Tuning a minibinder against an ECF sigma factor

The starting design is a helical minibinder of 80 residues. Its target is an actinomycete RNA polymerase sigma-24 subunit of the ECF subfamily.

Target sequence: MKVPAFPPDGSGFDAFVRQSAAGLLRLGNILTLDRAAAEDLAQETLIRVGLAWPRLRADGNPVGYAQRTMTNLFLNQRRRRRPVPIGTIPEIAREDTALAAVDSTATVRRILASLPPKQRAVIALRYVADLSDDEIGRLLDCAPATVRSQLSRGLSRLRATLTTEG

Starting binder: MKTLEELIEEFAEEDQEELFERFAKRLIKKYKKYKDDDDDDDEVTKLAIRIAKIFLEVILPNNKNLKKVRKKYEKILGES

Here is the predicted structure of the unmutated complex.
Amino acid sequence: MKVPAFPPDGSGFDAFVRQSAAGLLRLGNILTLDRAAAEDLAQETLIRVGLAWPRLRADGNPVGYAQRTMTNLFLNQRRRRRPVPIGTIPEIAREDTALAAVDSTATVRRILASLPPKQRAVIALRYVADLSDDEIGRLLDCAPATVRSQLSRGLSRLRATLTTEG
Amino acid sequence: MKTLEELIEEFAEEDQEELFERFAKRLIKKYKKYKDDDDDDDEVTKLAIRIAKIFLEVILPNNKNLKKVRKKYEKILGES
Repeated sequence: MKVPAFPPDGSGFDAFVRQSAAGLLRLGNILTLDRAAAEDLAQETLIRVGLAWPRLRADGNPVGYAQRTMTNLFLNQRRRRRPVPIGTIPEIAREDTALAAVDSTATVRRILASLPPKQRAVIALRYVADLSDDEIGRLLDCAPATVRSQLSRGLSRLRATLTTEG
Repeated sequence: MKTLEELIEEFAEEDQEELFERFAKRLIKKYKKYKDDDDDDDEVTKLAIRIAKIFLEVILPNNKNLKKVRKKYEKILGES
């Protein structure tokens, strides 16, 4: 495969940034659910792609490299940040049942924040980055069946909160 | 009725222009102090400034305050 050349003026990397910046910021926002953290993550990711660009031009899938880089930065940072299980807050769970039929981005954000980081990453990669189970598995170094399991668990939590439980 | 997929995608579509402008501003501020004073070997600073310029160029066609954004960042955008 021929990567975009990195001519002396850097035009291949510039085109990549133009085409990928919005998607990377969206991915970062879903991963971190924190606007400032998403910006830091996207910034670090793009700089790392730029530094790796000569190598990527020969062998590369620069979009995949960027997505892997961003996701791994996020998951590695989980050692320093402990997820707060928002779904374990009793009053929120009962109140969310009353709002299950509402199209609320605030409710979606709250549920995403309650997911384990790997489940959130799988959802983000599937729905924001449009990656297949196989592509996500290669990105996360796990089997596609593991990807499907993580996705199923994450979606079940989202559906249970967004719909009324009878 | 929206599908779960549509809800997730709508959540991800927050105000991209404000995000891109703020991101460019942060890059410029963070790496501005590494300009020619240290030398021209600073590949990271050059990349950061180039990325910031690209973000600003992405938002210019869609920004209602085009003159204000262009004036605010004219040195980076190459308007002298």

The binder's first helix lays Leu4, Ile8 and Phe11 against a largely hydrophobic target surface that includes Ile30, Leu112, Tyr127 and Leu158. Its second helix crosses target Leu25 and the acidic Glu39 and Asp40. Its third covers target Phe13, Leu46 and Ile47, with salt bridges to Asp14 and Arg18. Nothing here is measured: all structures and binding effects are model predictions.

Swaps always refer to the binder. Each variant is built on and compared with the current lead, initially the starting design.

What does Glu5→Val/Ala12→Asn/Arg22→Gln do? Result: Predicted binding is essentially unchanged. Val5 keeps contact with target Tyr127, while Asn12 trades target Ile30 for Arg26 and Val128. Gln22 removes a like-charge pairing with target Arg35 but also a salt bridge to Glu39, effects that may cancel.

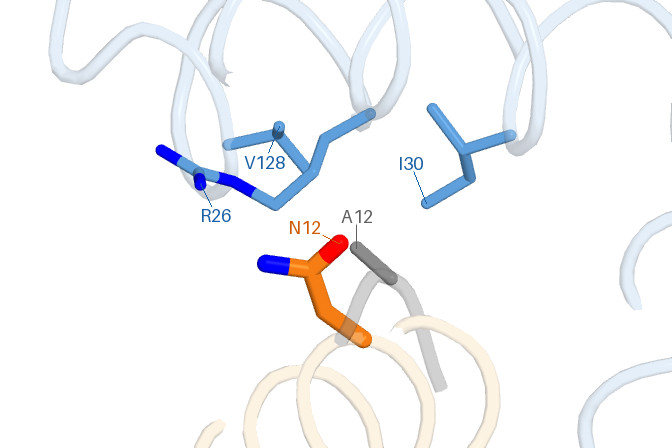
Ala12→Asn near target Arg26, Ile30 and Val128, with the old side chain gray, the new one orange and target residues blue. Throughout, dashed lines are the polar contacts of just the one model drawn; the text counts only contacts that most of the models share.

How does Phe23→Tyr fare? Result: It scores level with the current lead. The ring stays against target Glu39 and Gln43, exchanges Ala42 for Leu25 and adds a hydrogen bond with Glu39 involving the backbone. This partly polar site seems to accept either ring.

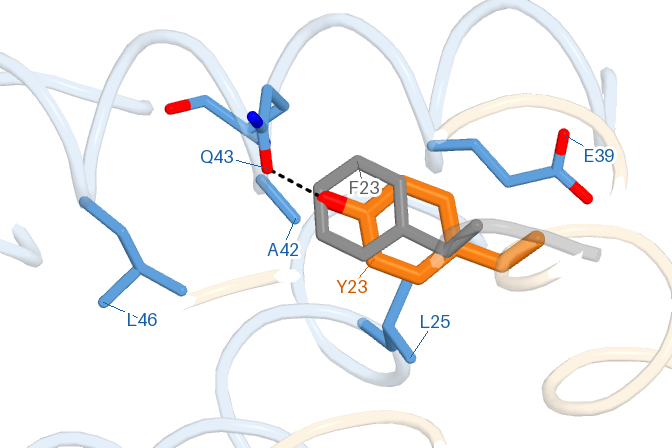
Phe23→Tyr beside target Leu25, Glu39 and Gln43.

What about Phe23→Tyr/Glu43→Pro/Pro61→Glu/Gly78→Asp? Result: The modelled interface improves, and this variant becomes the current lead. Glu61 makes a salt bridge to target Arg18 where proline had no lasting contact, and binder Lys30 pairs with target Asp40. Tyr23 keeps only Glu39, Pro43 lets go of target Leu51, and Asp78 makes no steady contact. The new charge pairs may help, but no swap can be credited individually.

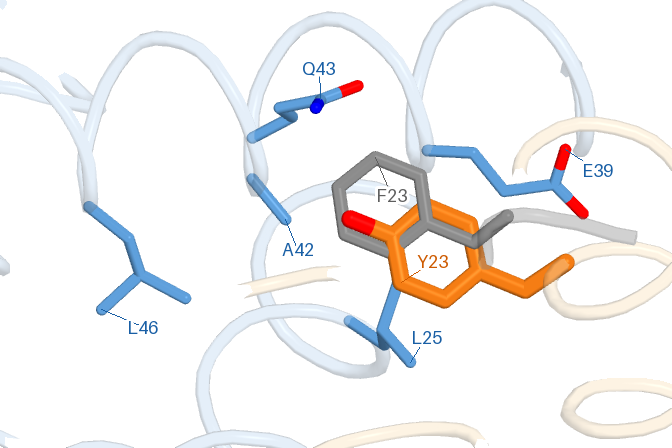
Phe23→Tyr with target Glu39, Ala42 and Gln43.

What follows from Ile8→Val/Arg26→Glu/Glu61→Trp? Result: The variant scores far below the current lead, and the model cannot place it reliably. Valine shortens the side chain that met target Ile123 and Tyr127, Glu26 reverses a charge paired with target Glu39 and Asp40, and Trp61 cannot form the salt bridge to target Arg18. Any of these could contribute.

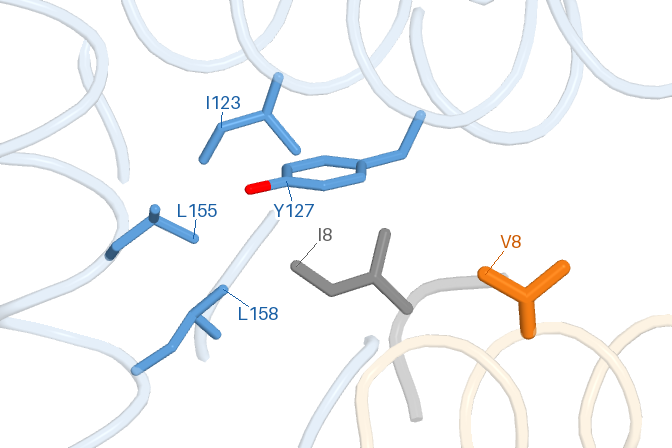
Ile8→Val near target Ile123 and Tyr127, with the variant laid onto the earlier design's pose.

What is the effect of Gln16→Phe? Result: Predicted binding holds steady. The ring reaches target Asn29, where glutamine had no stable partner, while binder Glu14 loses its salt bridge to target Arg35. A ring against a polar amide probably offers little.

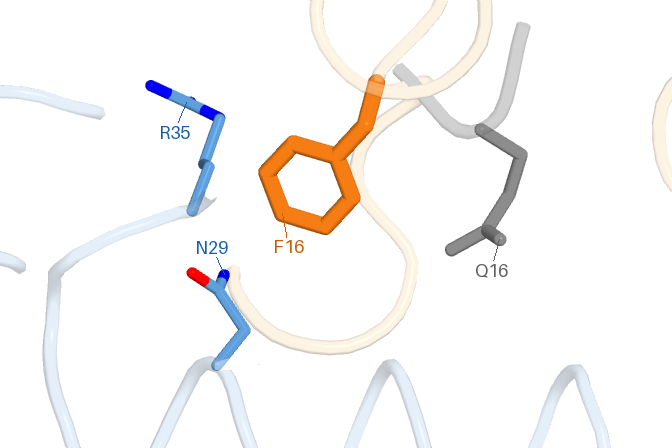
Gln16→Phe near target Asn29 and Arg35, with the old binder laid onto the new pose.

How does Ile8→Lys/Phe11→Leu/Glu61→Met compare? Result: It is inferior by the score. Lys8 gains a salt bridge to target Asp130 but leaves Ile123. Leu11 keeps target Ile30 and Leu112 and reaches Tyr127, but loses Leu33, Thr105, Val108 and Arg109. Met61 gives up target Arg18. The new charge pairing apparently cannot offset these losses.

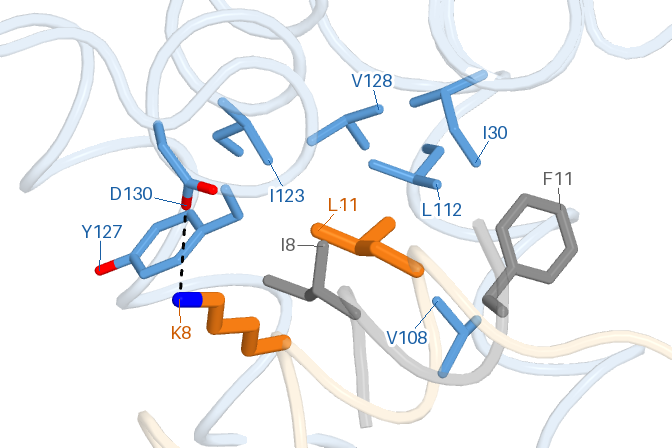
Phe11→Leu and Ile8→Lys among target Ile30, Leu112, Ile123, Tyr127 and Asp130.

What happens with Phe11→Gln/Arg26→Lys/Glu57→Trp/Val58→Gln? Result: The modelled interface deteriorates. None of the new side chains holds a target contact. Gln11 vacates the phenylalanine's hydrophobic pocket, Lys26 loses the bridges to target Glu39 and Asp40 despite keeping the charge, and positions 57 and 58 leave target Arg18. The cost cannot be divided among them.

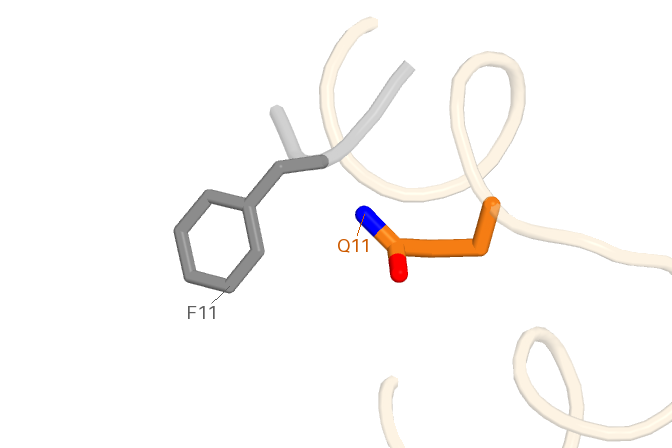
Phe11→Gln, with the old binder laid onto the new pose and no target residue close enough to draw.

And Ile8→Ser? Result: This variant is predicted to bind more weakly. The binder shifts, and serine only grazes target Arg26 and Val128 instead of resting against Ile123 and Tyr127. Binder Phe11 also loses target Leu33. This lone swap suggests that isoleucine's hydrophobic bulk helps seat the first helix.

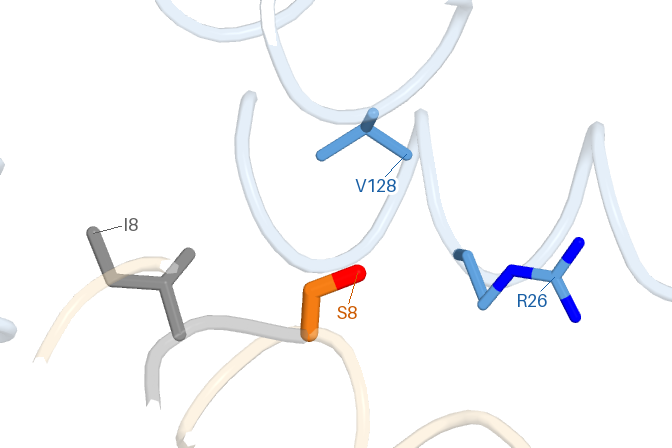
Ile8→Ser near target Arg26 and Val128, with the old binder laid onto the new pose.

Where does Glu9→Leu/Tyr23→Asn/Ile54→Met land? Result: It scores about the same as the current lead. Leu9 finds target Val128, Asn23 still meets Glu39, and Met54 keeps isoleucine's partners, Asp14, Val17 and Arg18. Position 23 appears not to need a ring in this setting.

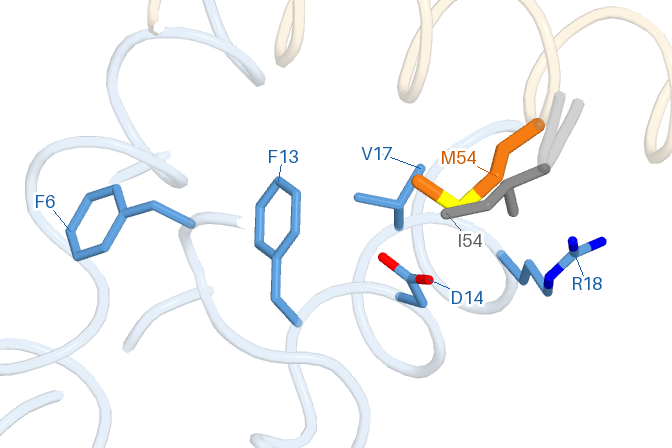
Ile54→Met against target Asp14, Val17 and Arg18.

What does Glu5→Asp bring? Result: Predicted binding is much the same. The shorter acid stays against target Tyr127 and adds a hydrogen bond to it, while binder Ala12 loses target Ile30. An exposed hydrogen bond may earn little because water competes for it.

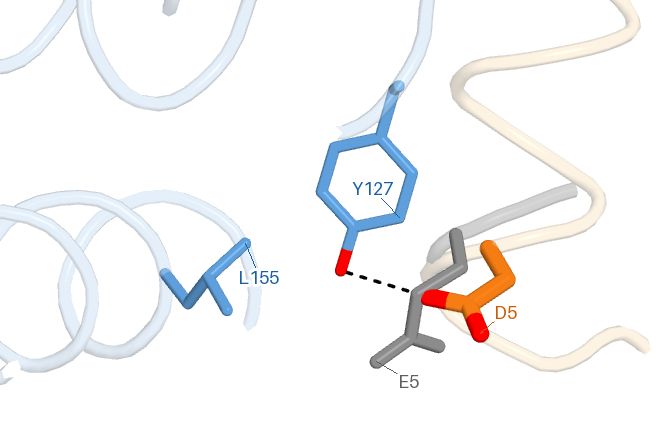
Glu5→Asp beside target Tyr127 and Leu155.

How about Ala12→Phe? Result: The modelled interface is neither better nor worse. The ring keeps target Ile30 and adds Arg26 and Val128, while binder Asp15 replaces Glu14 as the partner of target Arg35. The contacts do not explain why the extra coverage brings no gain.

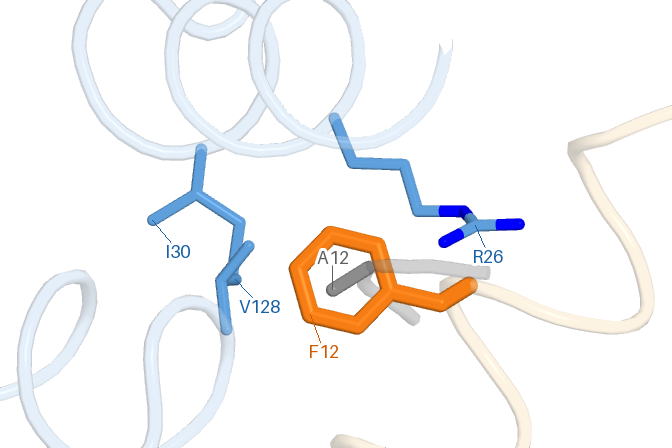
Ala12→Phe with target Arg26, Ile30 and Val128.

What comes of Glu14→Asp? Result: Predicted binding is unchanged. The shortened loop residue drops its salt bridge to target Arg35 and only brushes Thr105, so that bridge looks dispensable.

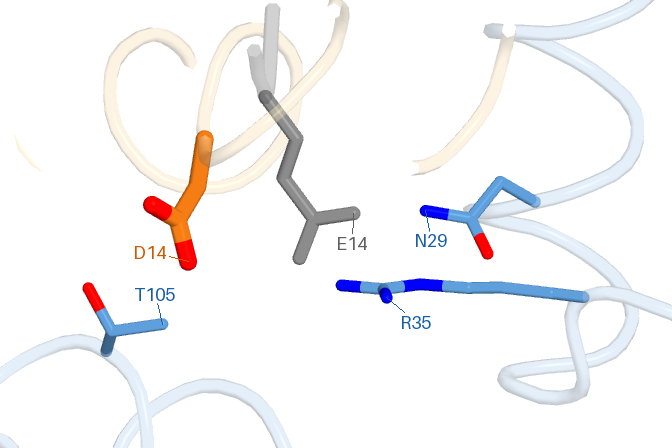
Glu14→Asp near target Arg35 and Thr105.

How does Ile8→Gln/Glu18→Ile/Leu27→Asp/Arg50→Thr perform? Result: It is far inferior by the score, with no trustworthy placement on the target. Gln8 makes a hydrophobic contact residue polar, and Thr50 removes the arginine that held target Asp14 and the Gly10 backbone. Asp27 adds an acid near an acidic target patch, while Glu18 had no steady contact to lose. Several of these changes may share the blame.

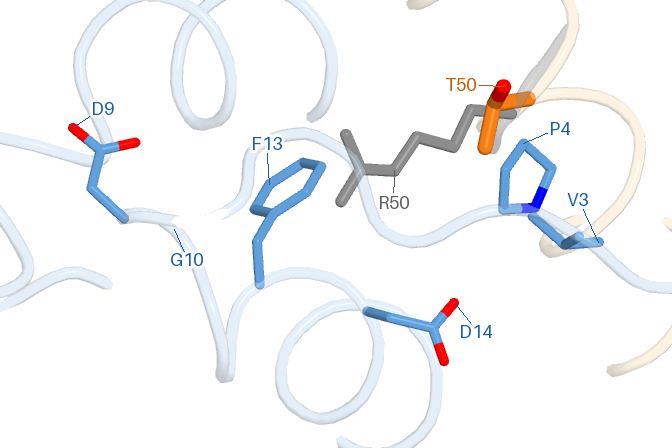
Arg50→Thr near target Gly10, Phe13 and Asp14.

What does Ala48→Lys do? Result: It is predicted to bind more tightly and becomes the current lead. Alanine only skimmed target Gln43 and Ile47, whereas lysine lies against Ile47. With no new salt bridge, the gain plausibly comes from lysine's hydrocarbon stem covering that hydrophobic side chain.

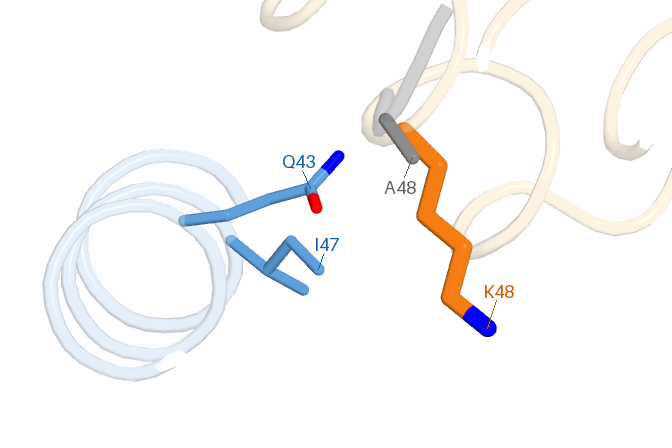
Ala48→Lys beside target Gln43 and Ile47.

What happens with Leu4→Ile/Arg22→Gly/Phe55→Met? Result: The variant scores above the current lead and replaces it. Ile4 keeps target Leu158 and exchanges Leu155 for Arg159 and Leu162, while binder Glu5 gains a salt bridge to Arg159. Position 22 has no steady contact before or after. Met55 retains target Leu25 and Leu46 but loses Val17, Ala21 and Ala42. A better-seated first helix could explain the gain, though no swap is tested alone.

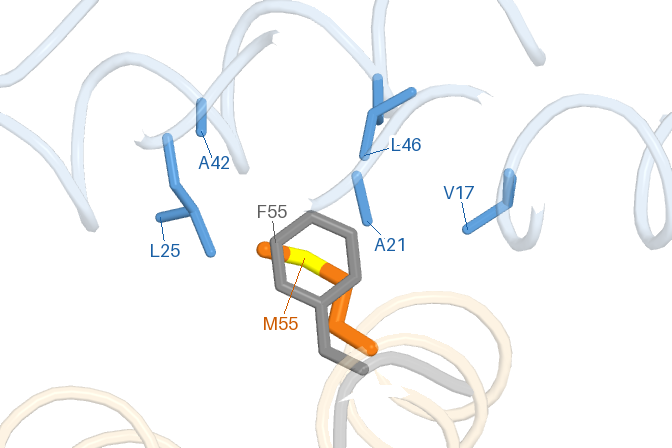
Phe55→Met among target Val17, Ala21, Leu25, Ala42 and Leu46.

How does Ile54→Leu compare? Result: Predicted binding stays where it was. Leucine meets the same target Asp14, Val17 and Arg18, suggesting that this site accepts differently shaped aliphatic side chains.

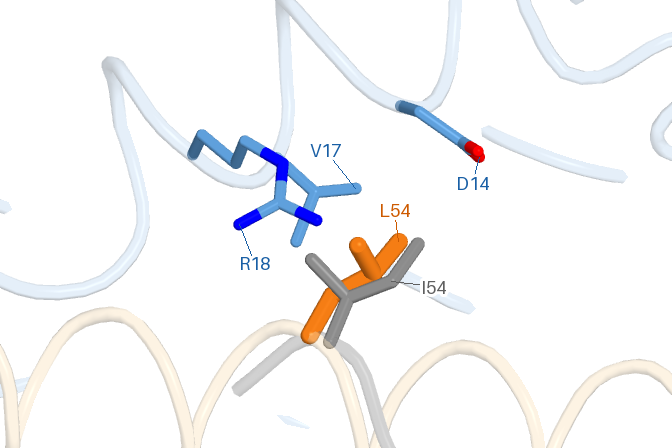
Ile54→Leu against target Asp14, Val17 and Arg18.

The best design overall carries Leu4→Ile/Arg22→Gly/Phe23→Tyr/Glu43→Pro/Ala48→Lys/Phe55→Met/Pro61→Glu/Gly78→Asp. It scores far above the starting design, and its interface is predicted with confidence.

Final binder: MKTIEELIEEFAEEDQEELFEGYAKRLIKKYKKYKDDDDDDDPVTKLKIRIAKIMLEVILENNKNLKKVRKKYEKILDES

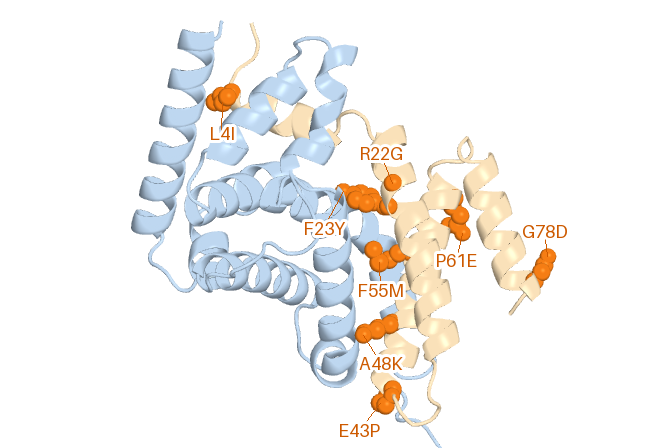
The final complex, with the target pale blue, the binder pale orange and side chains that differ from the start as orange spheres.

The predictions favor a hydrophobic first helix: Ile4 near target Leu158 and Leu162, Ile8 against Ile123 and Tyr127, and Phe11 in the pocket around Ile30 and Leu112. On the third helix they favor aliphatic side chains at binder positions 47, 51, 54 and 55, with a long stem at 48 over target Ile47. Complementary charges border these patches: binder Arg26 and Lys30 face target Glu39 and Asp40, binder Arg50 faces Asp14, and binder Glu57 and Glu61 face Arg18.

Binder positions 5, 12, 14, 16 and 23 tolerate the replacements tried. The clearest thing to avoid is a small polar residue at position 8, where every replacement appears in a variant predicted to bind more weakly. Replacing binder Phe11, Arg26, Arg50 or Glu61 also looks risky, although that evidence comes only from combined swaps.